# Designing a minibinder against a bacterial Rieske protein

The target is a bacterial Rieske (2Fe-2S) protein, or possibly one domain of it.

Target sequence: MKIKICRQQDLAEGSVRTAKVLARTIAVIRIDGELYGLEADCKHMKASIARGKIEGHTITCPAHGWQYDIRTGACLNEPWAQLKTFPVVVEDGQVCVEVSV

Starting binder: SRAVLYYYRRLARRLFSGLLRADVADVLEDIYLIVERRGDFEFARNYMYEAIRELEKFMSAEEARRLRRLFDRFLREIIRQALNQ

Co-folded model of the target and the binder:
């Protein structure tokens, strides 16, 4: 299933856009021209990482400071804490994420 | 361990048949990982209740009550398996 997140022109470098699919929140992030799709709910207590600070390819959850690699979803603080990643495609000027429901 | 992972997947499919949407499956996997990799059962329980609060928004009241019972049973079984290692 493809979920439209935003127009390509609306996703600025270093910015985050989100959408909900049922109880999941999915983020798309643009870093160095590349698009990354990630689970946006932090594995600590499901706070959103969407407004977190981005430094290089690291996003820091604002609630408790857990840090994630945007490219892989791996948590730098807790080995068990893996954000799911999702393929991102651009179709007809739309940034879309492929998710199962 | 592999035995616990195999058990988790079979248990999830058996208990949550008909309710095993992708968002529910995500939470079950997270609970398993917290119990197996972190070993913090209270963290797992607190995480579960926070996640259930979100899941309930996308189902009927009857489905939500059933979901809570199934999550409680799932957590107990995963903890039991972890303690038997």
């Amino acid at each position: 299933m493809k979920i439209k997140i935003c127009r390509q022109q609306d996703l600025a470098e270093g910015s985050v856009r989100t959408a909900k699919v049922l109880a999941r929140t999915i983020a798309v992030i643009r870093i160095d021209g590349e698009l990354y799709g990630l689970e946006a709910d932090c594995k600590h207590m499901k706070a959103s990482i969407a407004r977190g600070k981005i430094e290089g390819h690291t996003i820091t959850c604002p609630a408790h400071g857990w840090q994630y690699d945007i490219r892989t979803g791996a948590c730098l603080n807790e080995p068990w804490a893996q954000l799911k990643t999702f393929p991102v495609v651009v179709e007809d000027g739309q940034v879309c994420v492929e998710v199962s429901v | 361990s592999r035995a616990v992972l195999y058990y988790y997947r079979r248990l999830a499919r058996r208990l949550f048949s008909g309710l095993l949407r992708a968002d529910v499956a995500d939470v079950l996997e997270d609970i398993y990982l917290i119990v197996e990799r972190r070993g913090d059962f209270e963290f797992a329980r607190n995480y579960m209740y926070e996640a259930i609060r979100e899941l309930e928004k996308f189902m009927s009241a009857e489905e939500a009550r059933r979901l809570r019972r199934l999550f409680d049973r799932f957590l107990r079984e995963i903890i039991r398996q972890a303690l038997n290692q």

All structures and effects on binding described here are computed predictions, plausible at best, and none has been measured.

1. Tyr47, on binder helix 3, rests against the target's Lys43 and Lys46. What happens when p.Tyr47Phe removes its hydroxyl? The variant underperforms the starting design in silico. Phe47 only grazes those lysines, and elsewhere the binder's Asp23 loses packing against target Leu22 and Ala23, while its Leu19 meets target Met1, Val21 and Leu22. The binder seems to settle differently, so the cost may reflect the fit of this particular design more than a need for the hydroxyl. The starting design remains the running best.

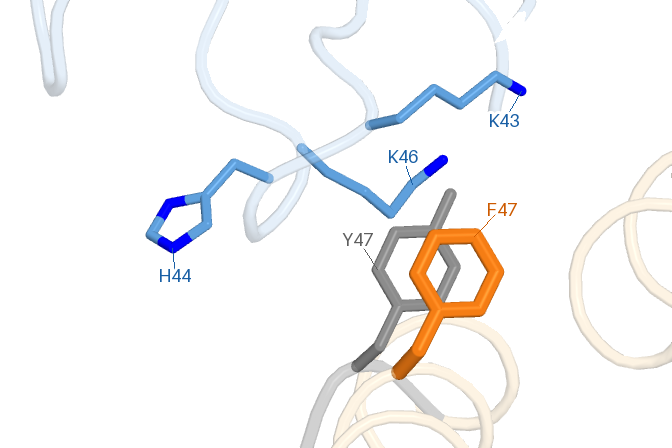
The swap p.Tyr47Phe beside target Lys43, His44 and Lys46, with the old side chain in gray, the new one in orange and target residues in blue. In every panel, a dashed line is a polar contact in that particular model; only those that persist from model to model count as bonds in the text.

2. On binder helix 2, Ala22 lies against target Val101 and shares a backbone hydrogen bond with it, while Glu29 forms a salt bridge with target Lys84. How does p.Ala22Asp + p.Glu29Phe fare? It comes out behind in the prediction and is dropped. The variant cannot be placed reliably on the target, so there are no new contacts to interpret. Phenylalanine cannot keep the salt bridge, and aspartate may sit poorly beside a valine, but either swap could be responsible.

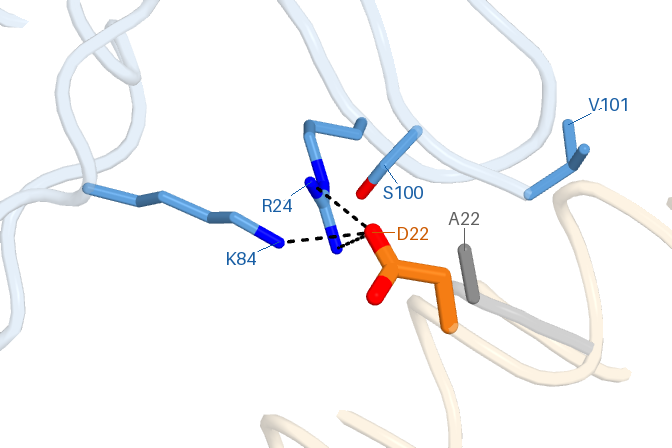
The swap p.Ala22Asp, with target Arg24, Lys84, Ser100 and Val101.

3. The binder's Arg21 leans on target Leu22, its Ala22 meets Val101, and its Leu33 just brushes Trp80. What does shortening these helix 2 side chains with p.Arg21Leu + p.Ala22Gly + p.Leu33Ala do? Predicted affinity is about the same, and the running best stands. Leu21 has no lasting contact and Gly22 only skims target Arg24, but Ala33 settles against Trp80. Binder Asp23 trades packing for a salt bridge with Arg24, and binder Leu19 reaches target Met1 and Val99. Gains may offset losses, or the original contacts may matter little.

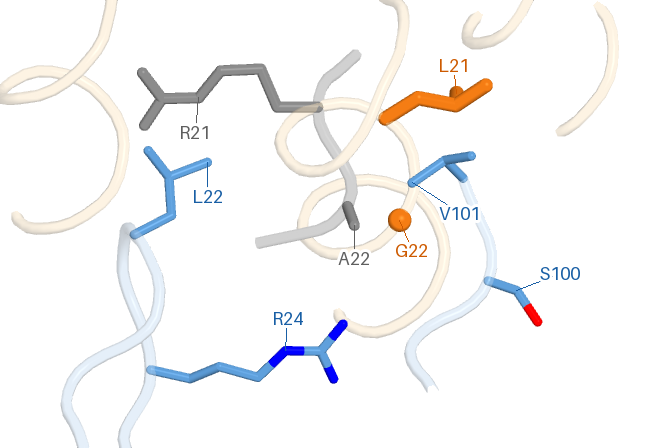
The swaps p.Ala22Gly and p.Arg21Leu, with target Leu22, Arg24, Ser100 and Val101.

4. On binder helix 2, Asp26 forms salt bridges with target Arg24 and Lys84, Glu29 also pairs with Lys84, and Arg37 lies on target Trp80. What follows from p.Asp26Glu + p.Glu29Tyr + p.Arg37Met? Predicted affinity is far lower, and the swaps are discarded. No trustworthy arrangement of the complex emerges. Lengthening one acid and removing another could spoil the match to the target's basic patch, although this round cannot separate that from the change at position 37.

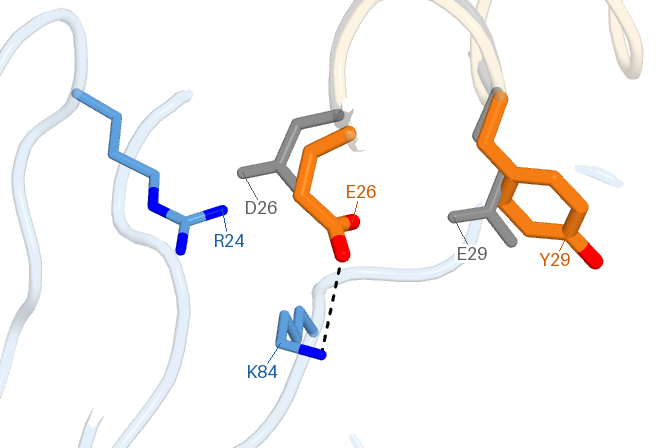
The swaps p.Asp26Glu and p.Glu29Tyr, with target Arg24 and Lys84.

5. Asp23, on binder helix 2, sits against target Leu22, Ala23 and Arg24 and hydrogen-bonds to the backbone of Ala23. What is the effect of p.Asp23Gln? It is predicted to improve binding, and the variant becomes the running best. Gln23 hydrogen-bonds to the backbone of both target Val21 and Ala23 while still lying against Arg24. Nearby, binder Leu19 gains contact with target Met1, Ile3 and Leu22. Glutamine reaches farther than aspartate, and its amide can donate as well as accept hydrogen bonds, which probably suits this exposed stretch of backbone.

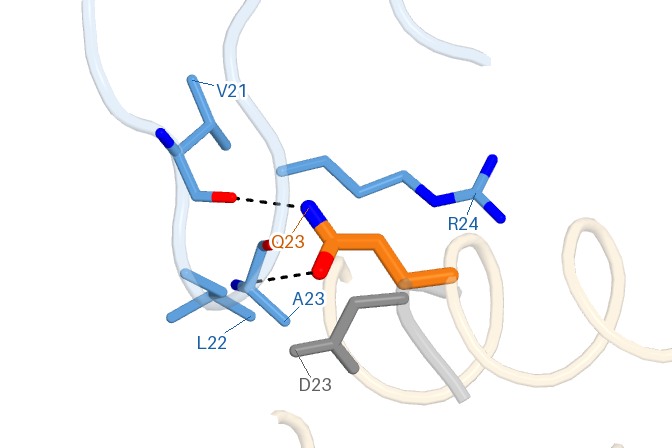
The swap p.Asp23Gln, with target Val21, Leu22, Ala23 and Arg24.

6. In the running best, binder Arg37 rests on target Trp80 and hydrogen-bonds to the backbone of Pro79. How does p.Arg37Gln compare? The swap is predicted to be harmless but brings no gain, so it is not adopted in this round. Gln37 keeps the tryptophan contact without the hydrogen bond. Binder Phe43 picks up target His44, while binder Leu19 leaves Ile3 and Leu22. Neither the charge at position 37 nor the bond to Pro79 appears essential.

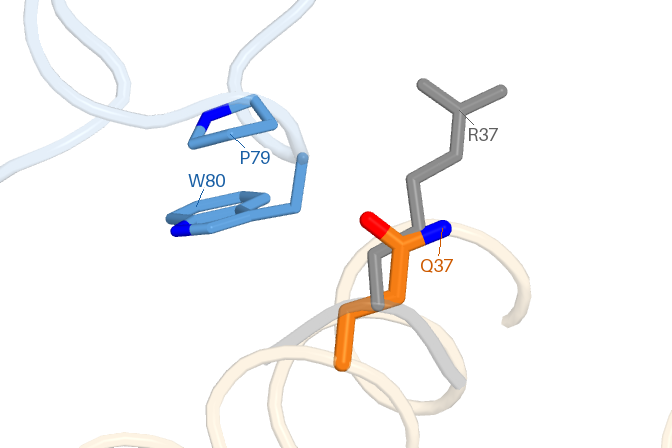
The swap p.Arg37Gln, with target Pro79 and Trp80.

7. Arg66, on binder helix 4, has no consistent contact with the target. Does p.Arg66Ala change anything? The two designs come out level in the prediction, and the running best is retained. Ala66 is no more involved than the arginine, as expected of a position outside the interface.

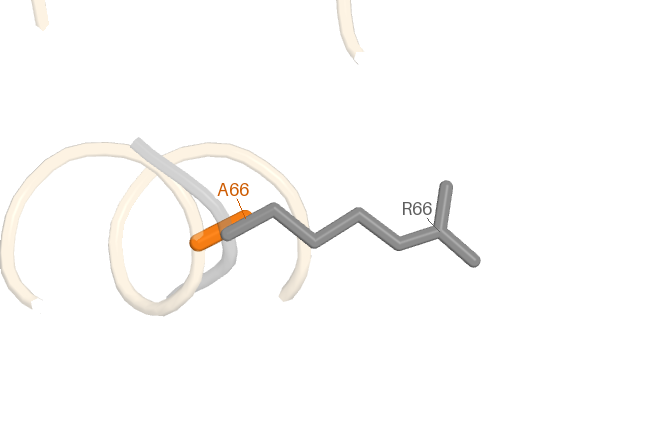
The swap p.Arg66Ala, with no target residue near enough to be drawn.

8. Leu20, on binder helix 2, touches target Leu22, and Phe43, on helix 3, touches target Trp80. What comes of making both polar with p.Leu20Asp + p.Phe43Gln? The pair is predicted to impair binding severely and is not kept. The binder no longer has a dependable position on the target. A likely reason is the loss of hydrophobic packing at separate parts of the interface, since burying an acid or an amide costs favorable interactions with water. The share owed to each swap is unknown.

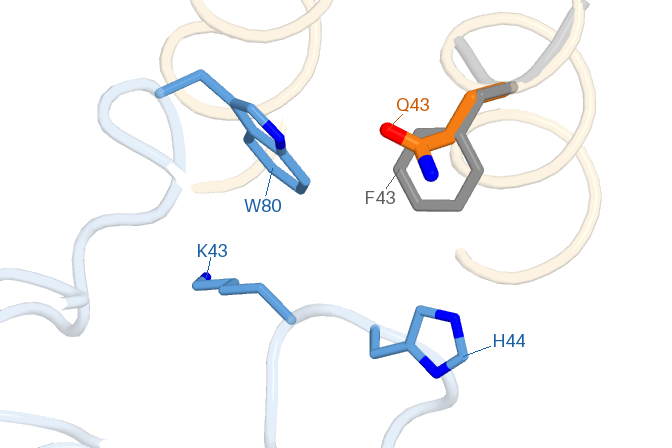
The swap p.Phe43Gln, overlaid on the earlier design's pose, with target Lys43, His44 and Trp80.

9. Binder Asp26 pairs with target Arg24 and Lys84 and also presses against that lysine, while binder Phe43 rests on Trp80. Where does p.Asp26Glu + p.Phe43Arg land? It falls far behind in the prediction, leaving the running best unchanged. Glu26 keeps the salt bridges but loses the packing against Lys84. Arg43 leaves Trp80 and only skims target His44 and Trp66. Losing the aromatic contact is a plausible cause, but Glu26 also appears in round 4 and cannot be cleared.

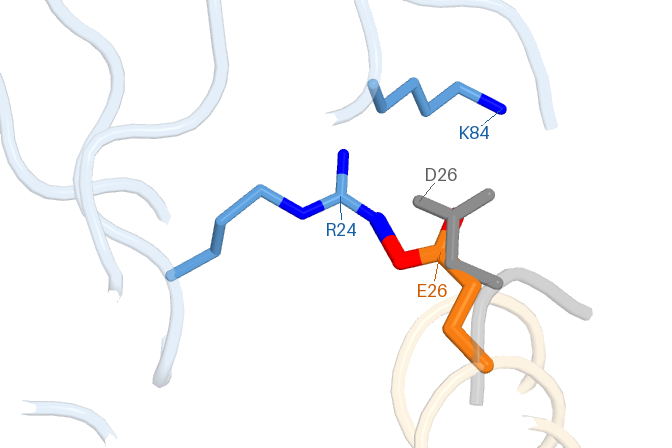
The swap p.Asp26Glu, with target Arg24 and Lys84.

10. Phe58, on binder helix 3, covers target Leu22 and Ala23. What does adding a hydroxyl through p.Phe58Tyr do? Predicted affinity is essentially unchanged, and Phe58 stays. Tyr58 preserves the packing and adds hydrogen bonds to target Lys20 and the backbone of Leu22. These bonds may merely replace ones made with water, leaving the ring to do the useful work.

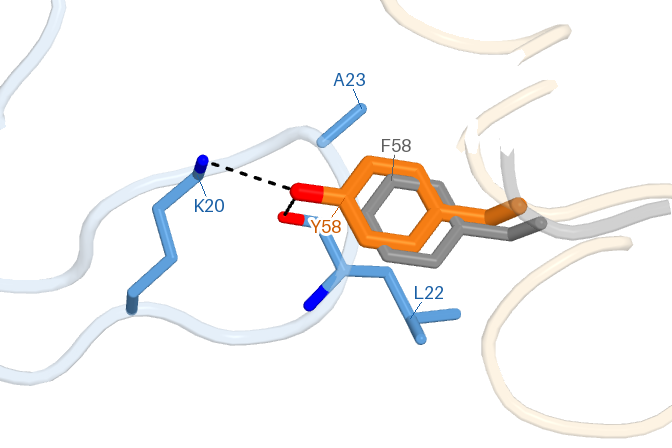
The swap p.Phe58Tyr, with target Lys20, Leu22 and Ala23.

11. Binder Arg37 contacts target Pro79 and Trp80, binder Tyr47 now only brushes Lys43 and Lys46, and Glu77 on helix 4 has no stable target partner. What is the result of p.Arg37Gln + p.Tyr47Phe + p.Glu77Asp? The combination outperforms the running best in silico, and all three swaps carry forward. Gln37 lies on Trp80, Phe47 lightly touches Lys43 and Trp80, and Asp77 stays uninvolved. Binder Phe43 gains target His44, as it does in round 6. These contacts do not explain the improvement. Alone, p.Arg37Gln is neutral and p.Tyr47Phe is unfavorable in the starting design, so the effect may depend on the surrounding sequence or on Asp77.

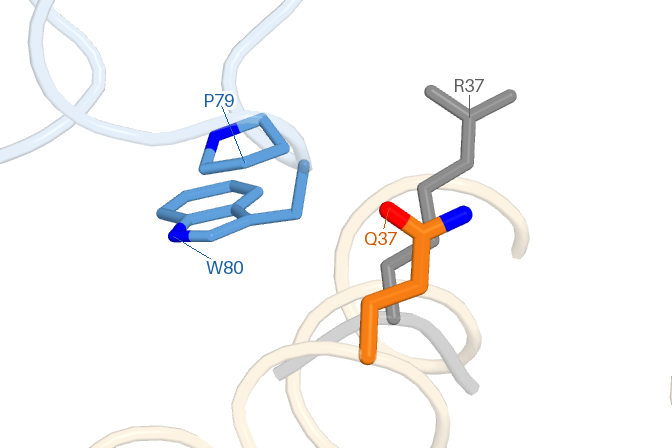
The swap p.Arg37Gln, with target Pro79 and Trp80.

12. Binder Gln23 bonds to the backbone of target Val21 and Ala23, and binder Phe47 grazes Lys43 and Trp80. How does p.Gln23Asp + p.Phe47Trp turn out? It is predicted to be very harmful, and neither swap is kept. Asp23 gains a salt bridge with target Arg24 but loses the bond to Val21. Trp47 lies against target Lys43 and Lys46, while binder Phe43 parts from Trp80 and binder Arg38 loses its salt bridge to Glu78. Undoing round 5 probably accounts for some of the loss, and the bulky indole may also disturb the fit around Trp80.

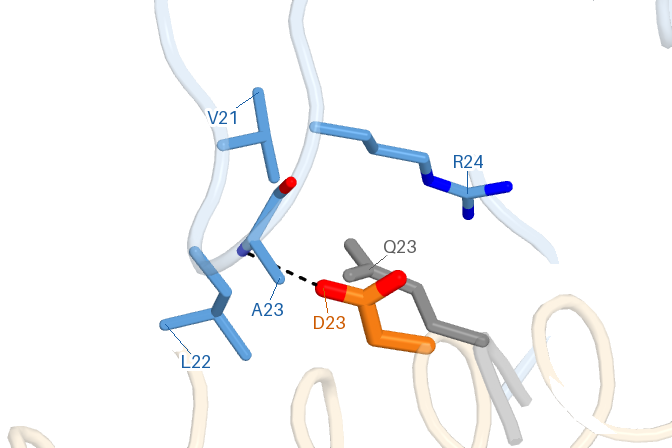
The swap p.Gln23Asp, with target Val21, Leu22, Ala23 and Arg24.

13. On binder helix 2, Leu19 nestles among target Met1, Val99 and Val101, and Asp30 pairs with target Lys43. On helix 3, Phe58 covers target Leu22 and Ala23. What happens with p.Leu19Gln + p.Asp30Ser + p.Phe58Leu? The variant underperforms by a wide margin in silico and is set aside. Its placement is too uncertain for contacts to be read. Serine cannot form the salt bridge and leucine offers less surface than phenylalanine, so either could contribute, as could the change at position 19.

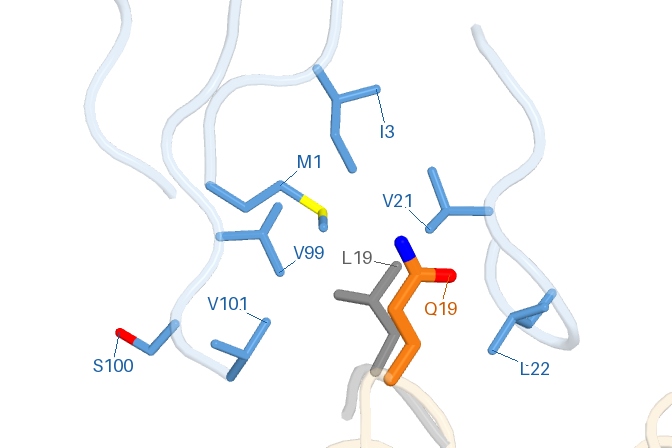
The swap p.Leu19Gln, overlaid on the earlier design's pose, with target Met1, Ile3, Val21, Leu22, Val99, Ser100 and Val101.

14. On binder helix 3, Phe43 sits against target His44 and Trp80, while Ala51 has no persistent contact. What does p.Phe43Ala + p.Ala51Ser bring? Predicted affinity is lower, so the running best holds. Ala43 no longer engages the target, Ser51 just reaches target Lys46, and the salt bridge from binder Arg38 to Glu78 disappears. Removal of the ring is the likelier cause. Every replacement of Phe43 accompanies a predicted loss, although none is tested alone.

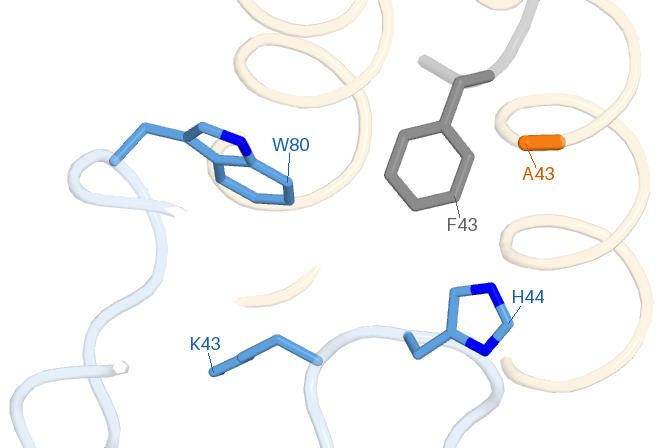
The swap p.Phe43Ala, with target Lys43, His44 and Trp80.

15. Binder Leu19 touches target Met1, Val99 and Val101. At the other end of helix 2, Arg38 pairs with target Glu78 and lies on Trp80. How does p.Leu19Glu + p.Arg38Lys perform? It comes out ahead in the prediction and becomes the running best. Glu19 lies against target Val21, Leu22 and Val99, forms a salt bridge with Arg24 and hydrogen-bonds to the backbone of Ser100. Lys38 keeps the arginine's contacts, though binder Gln37 slips off Trp80. Glutamate may suit this site because its carbon stem can pack while its tip finds polar partners, but the round does not isolate it from Lys38.

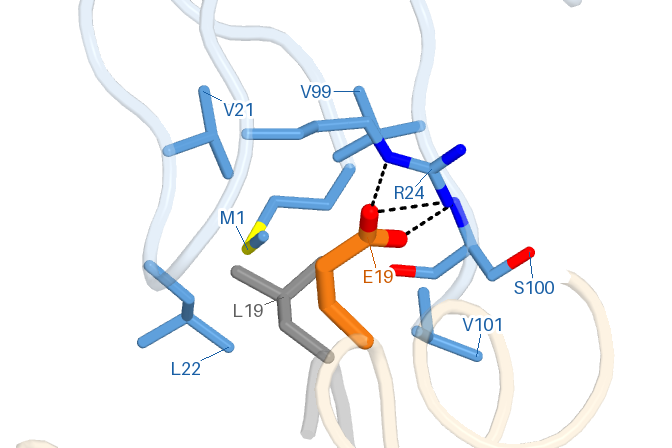
The swap p.Leu19Glu, with target Met1, Val21, Leu22, Arg24, Val99, Ser100 and Val101.

16. On binder helix 3, Ala51 has no regular target partner and Leu55 touches target Ala23. What is the effect of p.Ala51Lys + p.Leu55His? The pair is predicted to be neutral and is not adopted. Lys51 finds no partner either, and His55 keeps the contact with Ala23. The binder's Phe43, Phe47 and Glu50 gain contact with target Met45, and Phe43 leaves His44. Both swapped positions seem to tolerate some change.

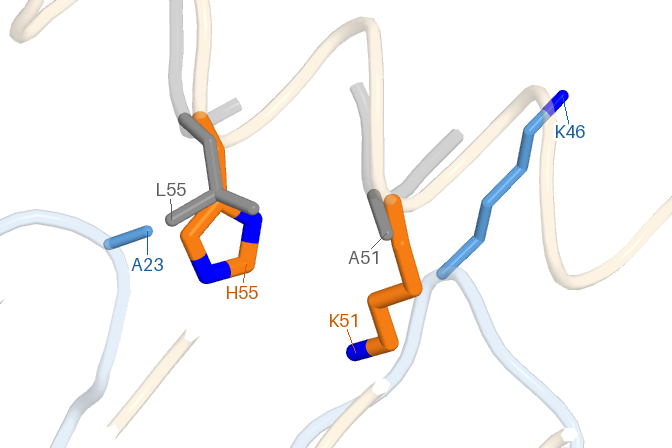
The swaps p.Leu55His and p.Ala51Lys, with target Ala23 and Lys46.

The best design overall comes from round 15. It carries p.Leu19Glu + p.Asp23Gln + p.Arg37Gln + p.Arg38Lys + p.Tyr47Phe + p.Glu77Asp, far outperforms the starting design in silico, and has a confidently predicted interface.

Final binder: SRAVLYYYRRLARRLFSGELRAQVADVLEDIYLIVEQKGDFEFARNFMYEAIRELEKFMSAEEARRLRRLFDRFLRDIIRQALNQ

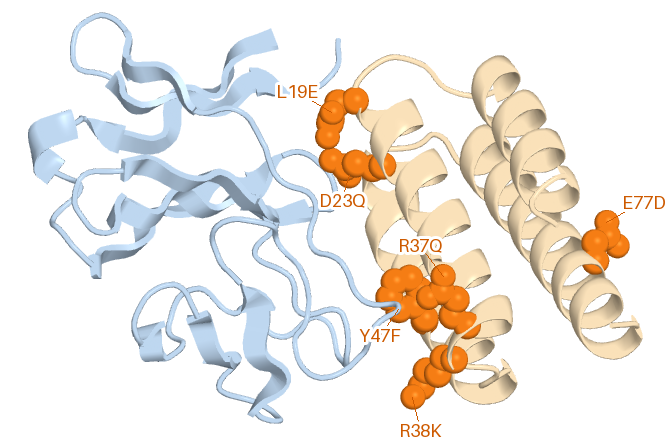
The whole final complex, with the target in pale blue, the binder in pale orange and side chains that differ from the start as orange spheres.

The predictions favor a binder whose helix 2 meets the target's basic residues with acids: Glu19 at Arg24, Asp26 at Arg24 and Lys84, and Asp30 at Lys43. At binder position 23 they prefer a neutral glutamine that bonds to the backbone of target Val21 and Ala23, the only gain traced to a single swap. A long basic side chain at binder position 38 pairs with target Glu78 while lying on Trp80.

They also favor hydrophobic cover on two target patches. The binder's Leu33, Ile34 and aromatic Phe43 gather around Trp80, while its Leu20, Leu55 and Phe58 cover the Leu22 and Ala23 loop. Tyrosine is tolerated at binder position 58, histidine at 55 and glutamine at 37.

Judging mostly from combined swaps, the predictions argue against a small or polar residue at binder position 43, aspartate at 20 or 23, and tryptophan at 47. Lengthening Asp26, removing the acid at 29 or 30 and losing the ring at 58 are also suspect. An added hydrogen bond or salt bridge does not by itself ensure higher predicted affinity.